# Building a binder against the DUF6950 domain-containing protein

Our target is the DUF6950 domain-containing protein from Sphingomonadales.

Target sequence: MTLADRARATGTVIERFRDKPFAWDTTGNCIHLSHKQAKALKVKVPTVPKFRTPLGARKALKKMGFDTLEGLMDSMFPRIAPARMIVGDIGMVPGEAPFNALVVSVGGGKVVGWHGADLSRLQNIALSKADFVAAWAVGRLPL

Starting binder sequence: SLLKELVEDFPKRIDEDDPEYVEILELLKSASSKKEKKYYLRDIIDYVKENKEKFPKYAGNIKELDKEI

Co-folded model of the target and the binder:
Amino acid sequence: MTLADRARATGTVIERFRDKPFAWDTTGNCIHLSHKQAKALKVKVPTVPKFRTPLGARKALKKMGFDTLEGLMDSMFPRIAPARMIVGDIGMVPGEAPFNALVVSVGGGKVVGWHGADLSRLQNIALSKADFVAAWAVGRLPL
Amino acid sequence: SLLKELVEDFPKRIDEDDPEYVEILELLKSASSKKEKKYYLRDIIDYVKENKEKFPKYAGNIKELDKEI
Repeated sequence: MTLADRARATGTVIERFRDKPFAWDTTGNCIHLSHKQAKALKVKVPTVPKFRTPLGARKALKKMGFDTLEGLMDSMFPRIAPARMIVGDIGMVPGEAPFNALVVSVGGGKVVGWHGADLSRLQNIALSKADFVAAWAVGRLPL
Repeated sequence: SLLKELVEDFPKRIDEDDPEYVEILELLKSASSKKEKKYYLRDIIDYVKENKEKFPKYAGNIKELDKEI
């Protein structure tokens, strides 16, 4: 998959989610966003289990055999330094319990996710200003 | 309403060793927004669905309880 293909696929995913308010009881959350992103880049990933609350999501994660969202992400994608993300990669920033938040790299030094004071839609965040906990190479080798 | 009765009855279950039950109690006690209330009501209903023997009054009415949220 070329960088142009990654950018196009990522743009399509982001536009699907752009105007969705953050909610645990819809697809408008970073778990569904990240799952659609991985699928758009042709990565085989587990079906998202059913949940409709933050507690339900944590229970679902534990049923999959993971204590943390970071652990699940590590099982699917190589971990990379956040500065090495390219378009289509996924990062993690601090978030509300029970999980840190997943964000999608859209290129141009930006990531996109539900972040900050306004969770009514996806927000752009400068990659240089995000406080990354972790990052992963999605559908590619890390180098 | 039946959901209102369940919410009143849910914390009356004393001496609970189940960490999930205890966590839902904390969410119920600490919730301050409409959104948080909606989530803990769903957590309560889901707990009853999975623990019907503990809540026999409500076990046959899960769908009706869900519709009230």

Every structure here is a computed model, and every outcome is a predicted shift in binding that nobody has measured.

## Facing T53 and L55

The first candidate carries two edits to the binder: D to Y at position 43 and E to W at position 50. Mark it down as probably a far worse binder. In the working design, D43 on helix 3 hydrogen-bonds to the target's T53 and packs against T53 and L55, while E50, on the same helix, forms a salt bridge with the target's K59. The variant gives no trustworthy pose, so its new contacts can't be read. Both edits swap a negative charge for a bulky aromatic, which may be the trouble, though we can't divide the blame.

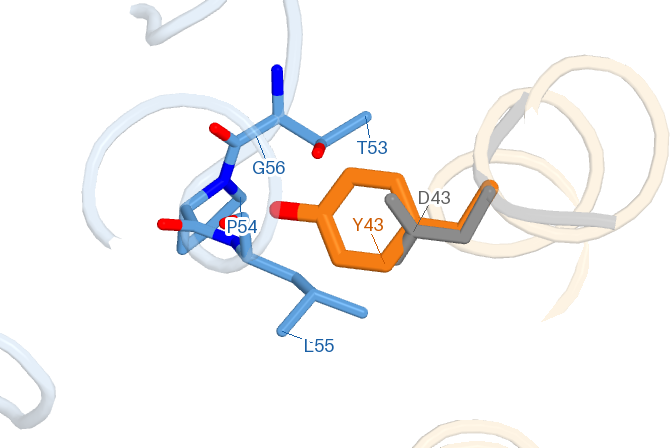
Close-up of D to Y at position 43, laid onto the earlier pose, with the old side chain gray, the new one orange and the target's T53, P54, L55 and G56 blue. Dashes in these pictures mark polar contacts in a single prediction; some don't hold up in repeat predictions, and the text doesn't count them.

Next, Y to V at position 39 along with D to H at position 43. All told, this variant is predicted to bind the target far more weakly. Y39 sits on helix 3, where its side chain hydrogen-bonds to the backbone of the target's W24 and packs on W24, D25, T53 and P54. V is smaller and has no polar group to offer that backbone, a likely cost. H43 also gives up the acid facing T53. Again the model doesn't settle on a pose we can trust.

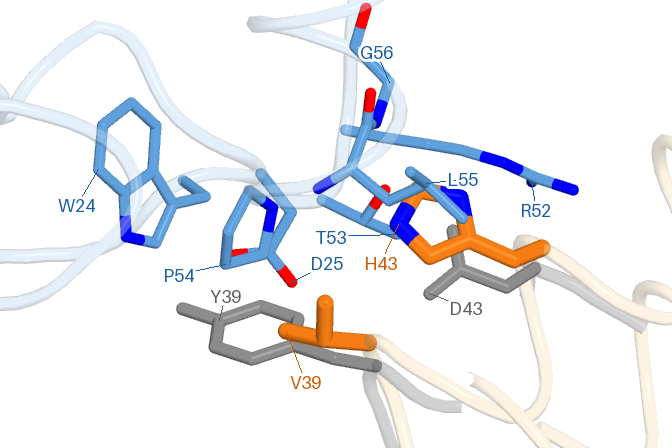
Close-up of Y to V at position 39 and D to H at position 43, laid onto the earlier pose, with target residues including W24, D25, T53 and L55.

The next candidate pairs D to F at position 43 with D to Y at position 66. Against the target, it is predicted to perform far worse than the running best. D43 holds its place by T53 and L55, and D66, on helix 4, makes a salt bridge with the target's R52. Neither F nor Y can replace a negative charge, which plausibly hurts at both places. With no reliable pose, that is as far as the contacts take us.

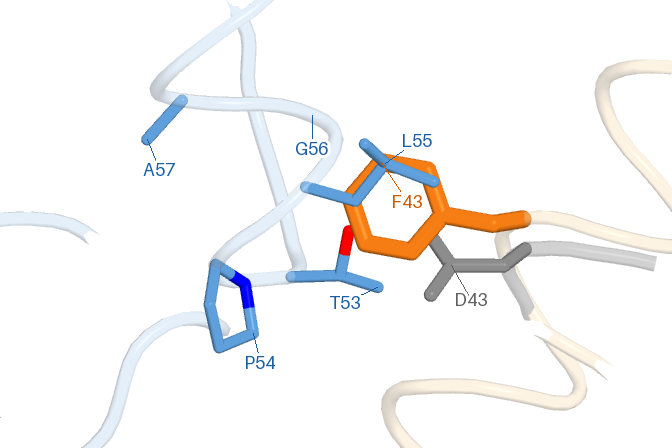
Close-up of D to F at position 43, laid onto the earlier pose, with the target's T53, P54, L55, G56 and A57.

## The charges around K59 and R52

Now we take E to Y at position 20 with D to Y at position 46. The note beside this one reads: probably a far worse binder. E20, on helix 2, packs on the target's K59 and forms a salt bridge with it. D46, on helix 3, does the same charge pairing with the target's R52. Y is neutral, so both pairings would go, a reasonable suspect for the fall. The modelled complex is too uncertain to show what replaces them.

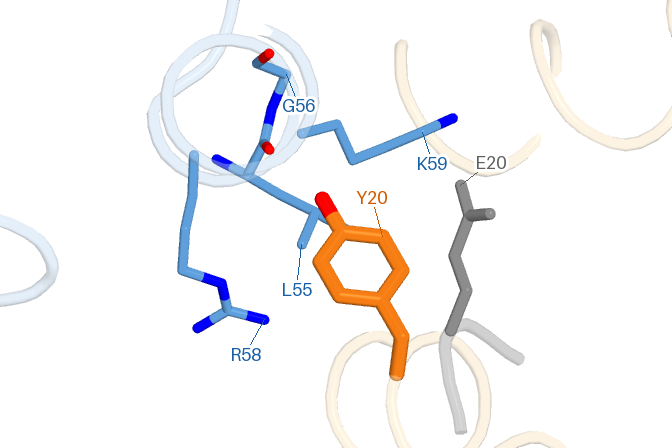
Close-up of E to Y at position 20, laid onto the earlier pose, with the target's L55, G56, R58 and K59.

Staying with position 46, the next candidate has D to N there and L to N at position 27. All told, the pair is predicted to bind the target far more weakly. N is close to D in size but carries no charge, so the salt bridge with the target's R52 can't form. L27, on helix 2, only grazes the target's L55, and a polar N suits that nonpolar neighbor less well. Either change could matter; without a dependable pose, we can't say which.

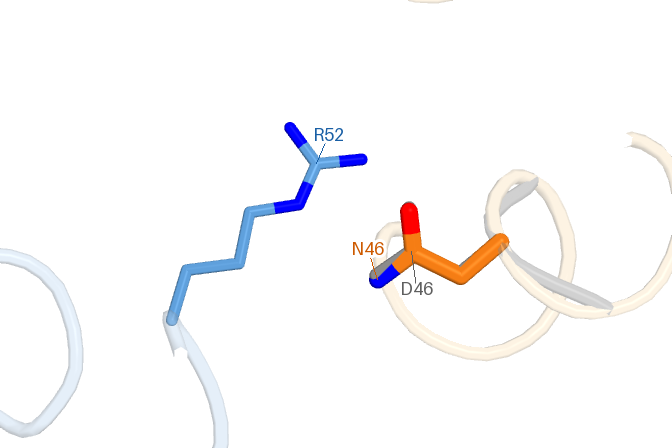
Close-up of D to N at position 46, laid onto the earlier pose, with the target's R52.

## Position 42 and its neighbors

The next two edits sit close together on helix 3: Y to R at position 40 and R to I at position 42. Against the target, this variant is predicted to perform better than the running best, so both edits are carried forward. R42 packs on the target's D25, R52 and T53 and has a salt bridge with D25, but its positive charge also lies near that of R52. I42 gives up D25 and keeps its packing on R52 and T53. Relief from the like charge may outweigh the lost salt bridge. Y40 has no steady contact, and R40 makes only a faint one with the target's P54.

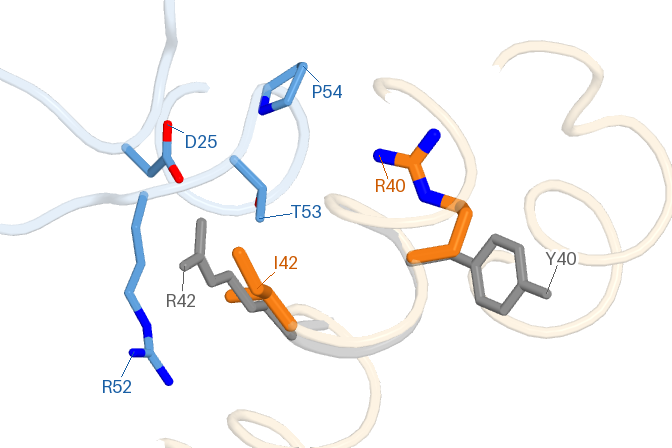
Close-up of R to I at position 42 and Y to R at position 40, with the target's D25, R52, T53 and P54.

From this new working design, we move to helix 2, with I to F at position 24 and L to K at position 27. Probably a far worse binder, says the annotation. I24 packs on the target's L55, whereas F24 merely brushes it. L27 had a slight contact with L55, and K27 has none that lasts. A charged K is a poor match for a nonpolar L, so a weakened nonpolar patch is the likely reading.

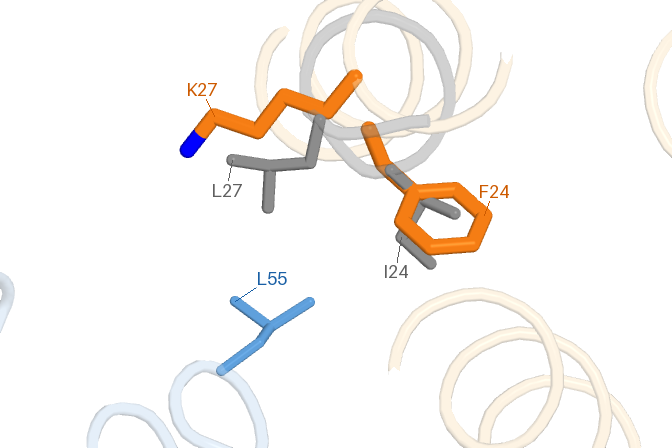
Close-up of I to F at position 24 and L to K at position 27, with the target's L55.

Then comes E to Q at position 23, together with I to S at position 42. All told, this variant is predicted to bind the target about as well as before, and the working design stays put. E23, on helix 2, has a salt bridge with the target's R58; Q23 swaps it for a hydrogen bond. S42 still packs on R52 but loses T53. Keeping a polar partner for R58 may help to hold the balance.

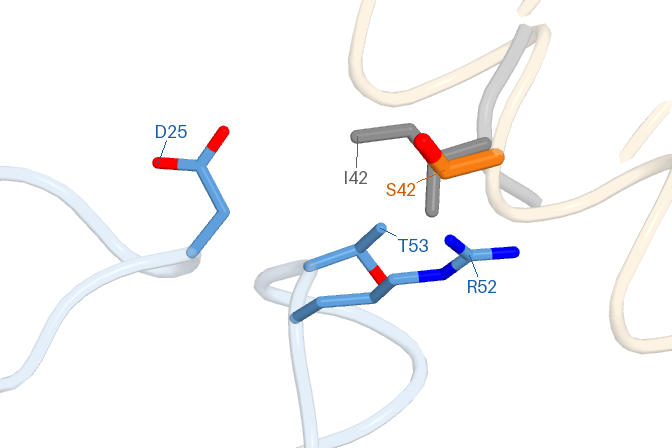
Close-up of I to S at position 42, with the target's D25, R52 and T53.

## Back to T53, L55 and W24

Position 23 returns with E to I, alongside D to S at position 43. Against the target, this one is predicted to perform far worse than the running best. I23 abandons R58 and packs on the target's L55 instead. S43 loses the hydrogen bond to T53 and scarcely reaches T53 or L55. Elsewhere, the binder's E36 ends up near the target's like-charged E96. The lost polar contacts probably cost more than the added nonpolar one returns.

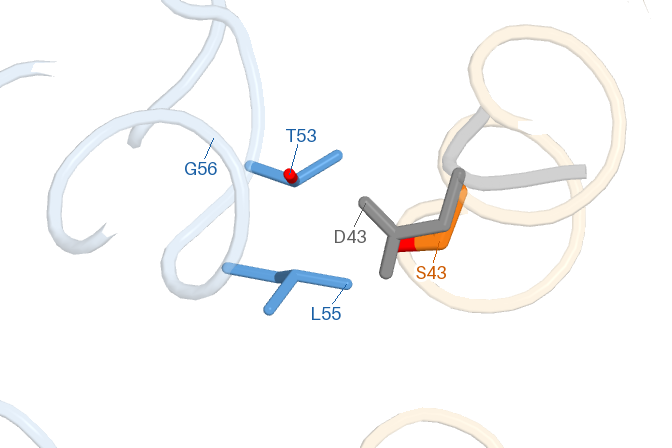
Close-up of D to S at position 43, with the target's T53, L55 and G56.

Next, K to V at position 38 and Y to W at position 39. I'd pencil it in as probably a far worse binder. K38, on helix 3, makes a salt bridge with the target's D25, which an uncharged V can't do. Y39 hydrogen-bonds to the backbone of W24 and packs on W24, T53 and P54. W is also aromatic, but larger, and may not fit the same space. The pose is unreliable, so the two effects stay tangled.

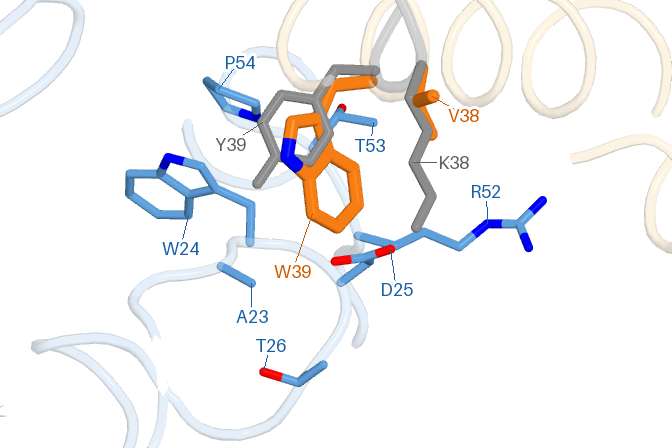
Close-up of Y to W at position 39 and K to V at position 38, laid onto the earlier pose, with target residues including W24, D25, T53 and P54.

The next candidate has I to L at position 45 and E to H at position 50, both on helix 3. All told, it is predicted to bind the target no differently, and neither edit is kept. I45 had only a light touch on the target's R52, and L45 has no steady contact. H50 loses the salt bridge with K59, but the binder's D46 turns from R52 to K59, and Y39 now packs on D25 too. That substitution by D46 may explain the even result.

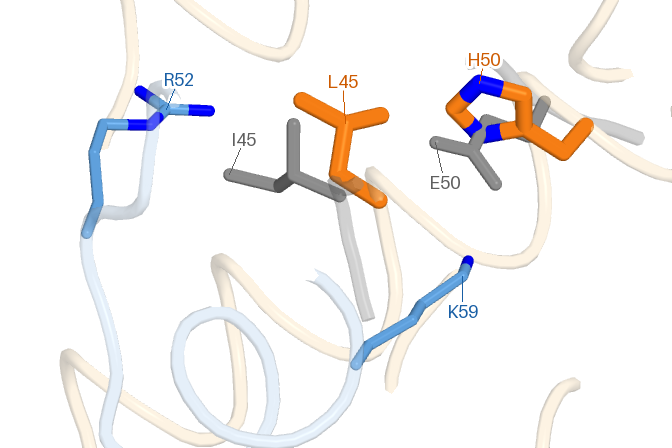
Close-up of E to H at position 50 and I to L at position 45, with the target's R52 and K59.

## The helix 2 face and the D25 corner

Here we have E to Q at position 20 and L to F at position 27. Against the target, the variant is predicted to perform far worse than the running best. Q20 loses all steady contact with K59. F27 does pack on L55, but I24 no longer does, and E23 drops its salt bridge with R58. One nonpolar contact seems to have come at the price of several others, perhaps because F is bulkier.

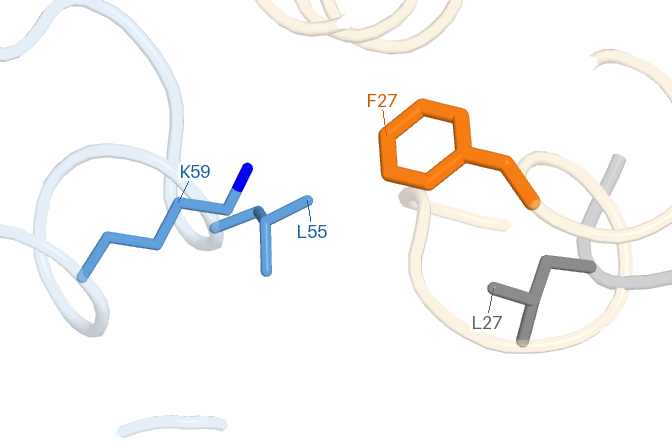
Close-up of L to F at position 27, with the old binder laid onto the new pose and the target's L55 and K59.

Next up, I to K at position 14 and I to M at position 42. Probably a better binder, and the new working design. Position 14 lies in a loop and has no steady target contact before or after. M42 keeps the packing on R52 and T53 and adds D25. The longer, still uncharged side chain offers a sensible reason, although K14 was never tested apart from it.

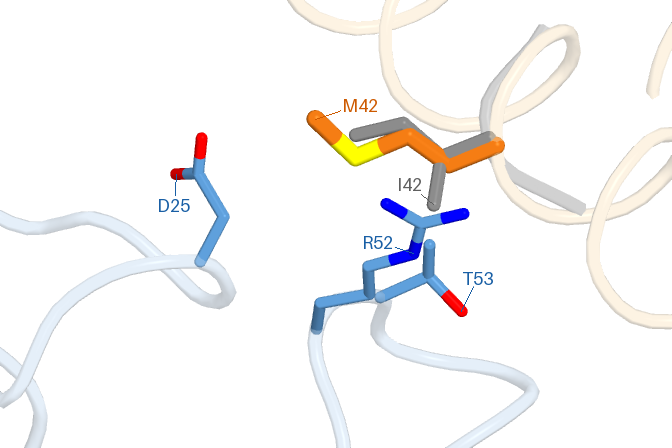
Close-up of I to M at position 42, with the target's D25, R52 and T53.

Building on that, E to V at position 23 comes with M to Q at position 42. All told, the variant is predicted to bind the target more weakly. Q42 still packs on R52 and T53 and hydrogen-bonds to D25, so little seems lost there. V23, however, trades the salt bridge with R58 for packing on L55, and that lost charge pairing is the likelier cost.

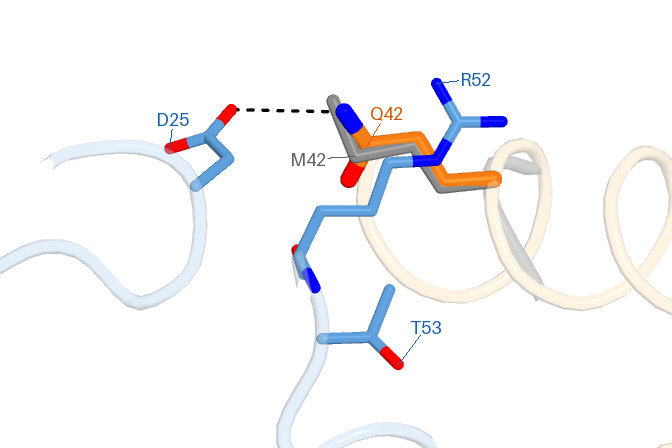
Close-up of M to Q at position 42, with the target's D25, R52 and T53.

Now K to E at position 35 and Y to F at position 39. Against the target, this pair is predicted to perform worse than the running best. K35, on helix 3, hydrogen-bonds to the backbone of the target's F22; E35 finds no steady partner. F39 keeps the packing of Y39 but, without its hydroxyl, not the hydrogen bond to W24. K38 and M42 also lose D25, while E50 gains a salt bridge with K63. The lost polar contacts probably dominate.

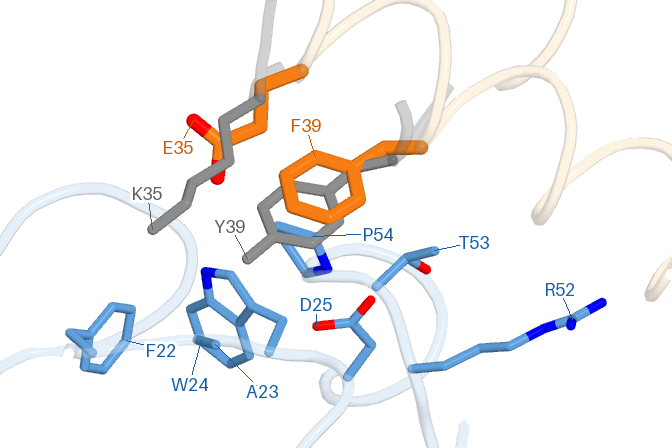
Close-up of Y to F at position 39 and K to E at position 35, with target residues including F22, W24, D25, T53 and P54.

The following candidate brings L to M at position 27 and E to P at position 50. I'd annotate it as probably a neutral change, so the working design stands. M27 packs on L55 just as L27 does, both being nonpolar and similar in size. P50 loses the salt bridge with K59, and the binder's K49 comes near the like-charged R52. Why these losses don't show is unclear from the contacts.

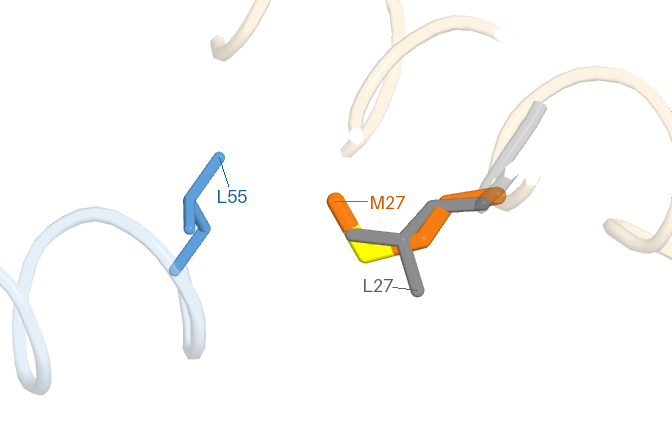
Close-up of L to M at position 27, with the target's L55.

Two more edits on helix 3 follow: M to L at position 42 and I to D at position 45. All told, they are predicted to leave the binder holding the target more weakly. L42 packs on R52 and T53 but no longer on D25. D45 gains a salt bridge with R52 just as D66 loses its own, so the new charge seems to replace a contact, not add one.

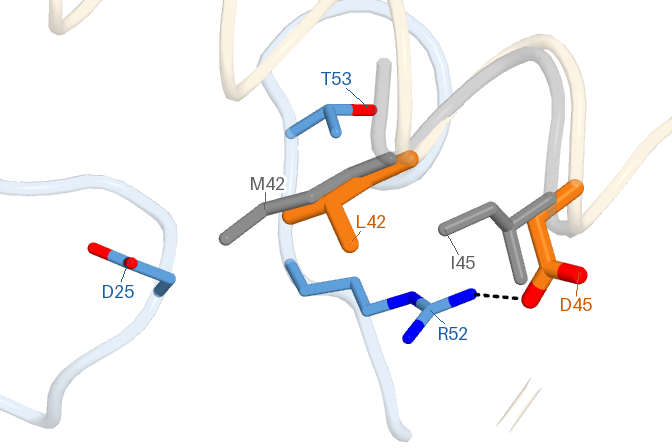
Close-up of M to L at position 42 and I to D at position 45, with the target's D25, R52 and T53.

## Away from the contact surface

Finally, I to P at position 62, on helix 4, and I to V at position 69, in a loop. Against the target, this variant is predicted to perform on par with the running best, and neither edit is adopted. Neither position has a steady target contact before or after, which fits a flat result. K49 does drift near R52, with no visible penalty.

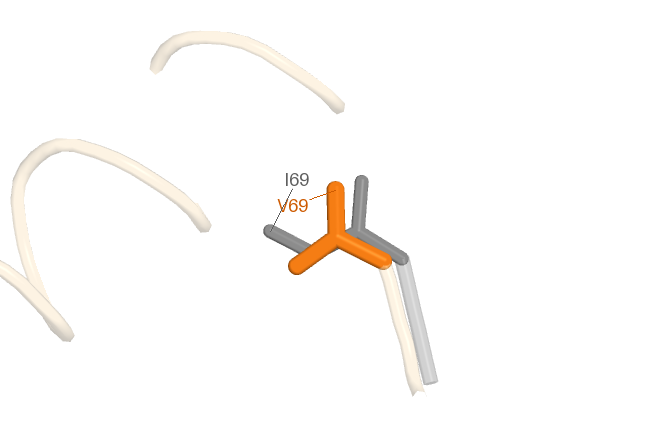
Close-up of I to V at position 69, where no target residue is close enough to be drawn.

The overall best is therefore the design with K14, R40 and M42, predicted to bind far more strongly than the start.

Final binder sequence: SLLKELVEDFPKRKDEDDPEYVEILELLKSASSKKEKKYRLMDIIDYVKENKEKFPKYAGNIKELDKEI

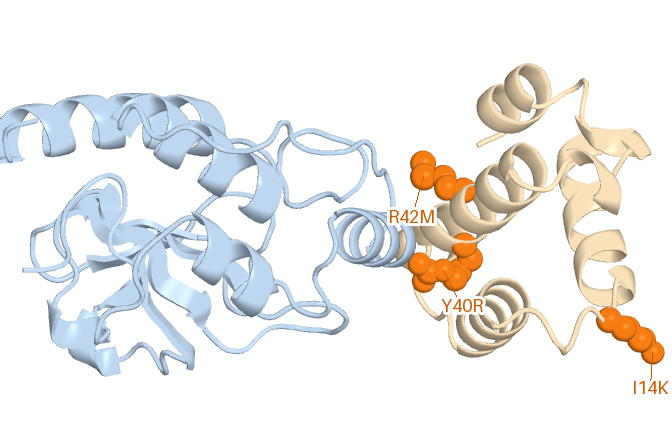
The whole final complex, with the target pale blue, the binder pale orange and the side chains that differ from the start shown as orange spheres.

## What this target wants from a binder

The predictions favor an acid at position 43, facing T53 and L55: Y, H, F and S all come with large predicted losses, though always beside a second edit. They favor Y at 39, which combines aromatic packing with a hydrogen bond to W24's backbone; V, W and F all fare worse in their pairs. K35 and K38 look useful for F22 and D25, but each was changed only alongside position 39.

Around the target's positive charges, acids suit positions 20, 46 and 66, again with paired edits clouding the evidence. Position 23 wants a polar partner for R58: Q holds level, while I and V do not. Position 50 is more forgiving, since H and P cost nothing overall.

For L55, keep positions 24 and 27 nonpolar and moderate in size; M is tolerated at 27. At 42, M has the best support, reaching D25, R52 and T53 without adding positive charge beside R52, though S matching I warns against a simple rule. Above all, avoid trading the polar contacts at 23, 39 and 43 for nonpolar bulk.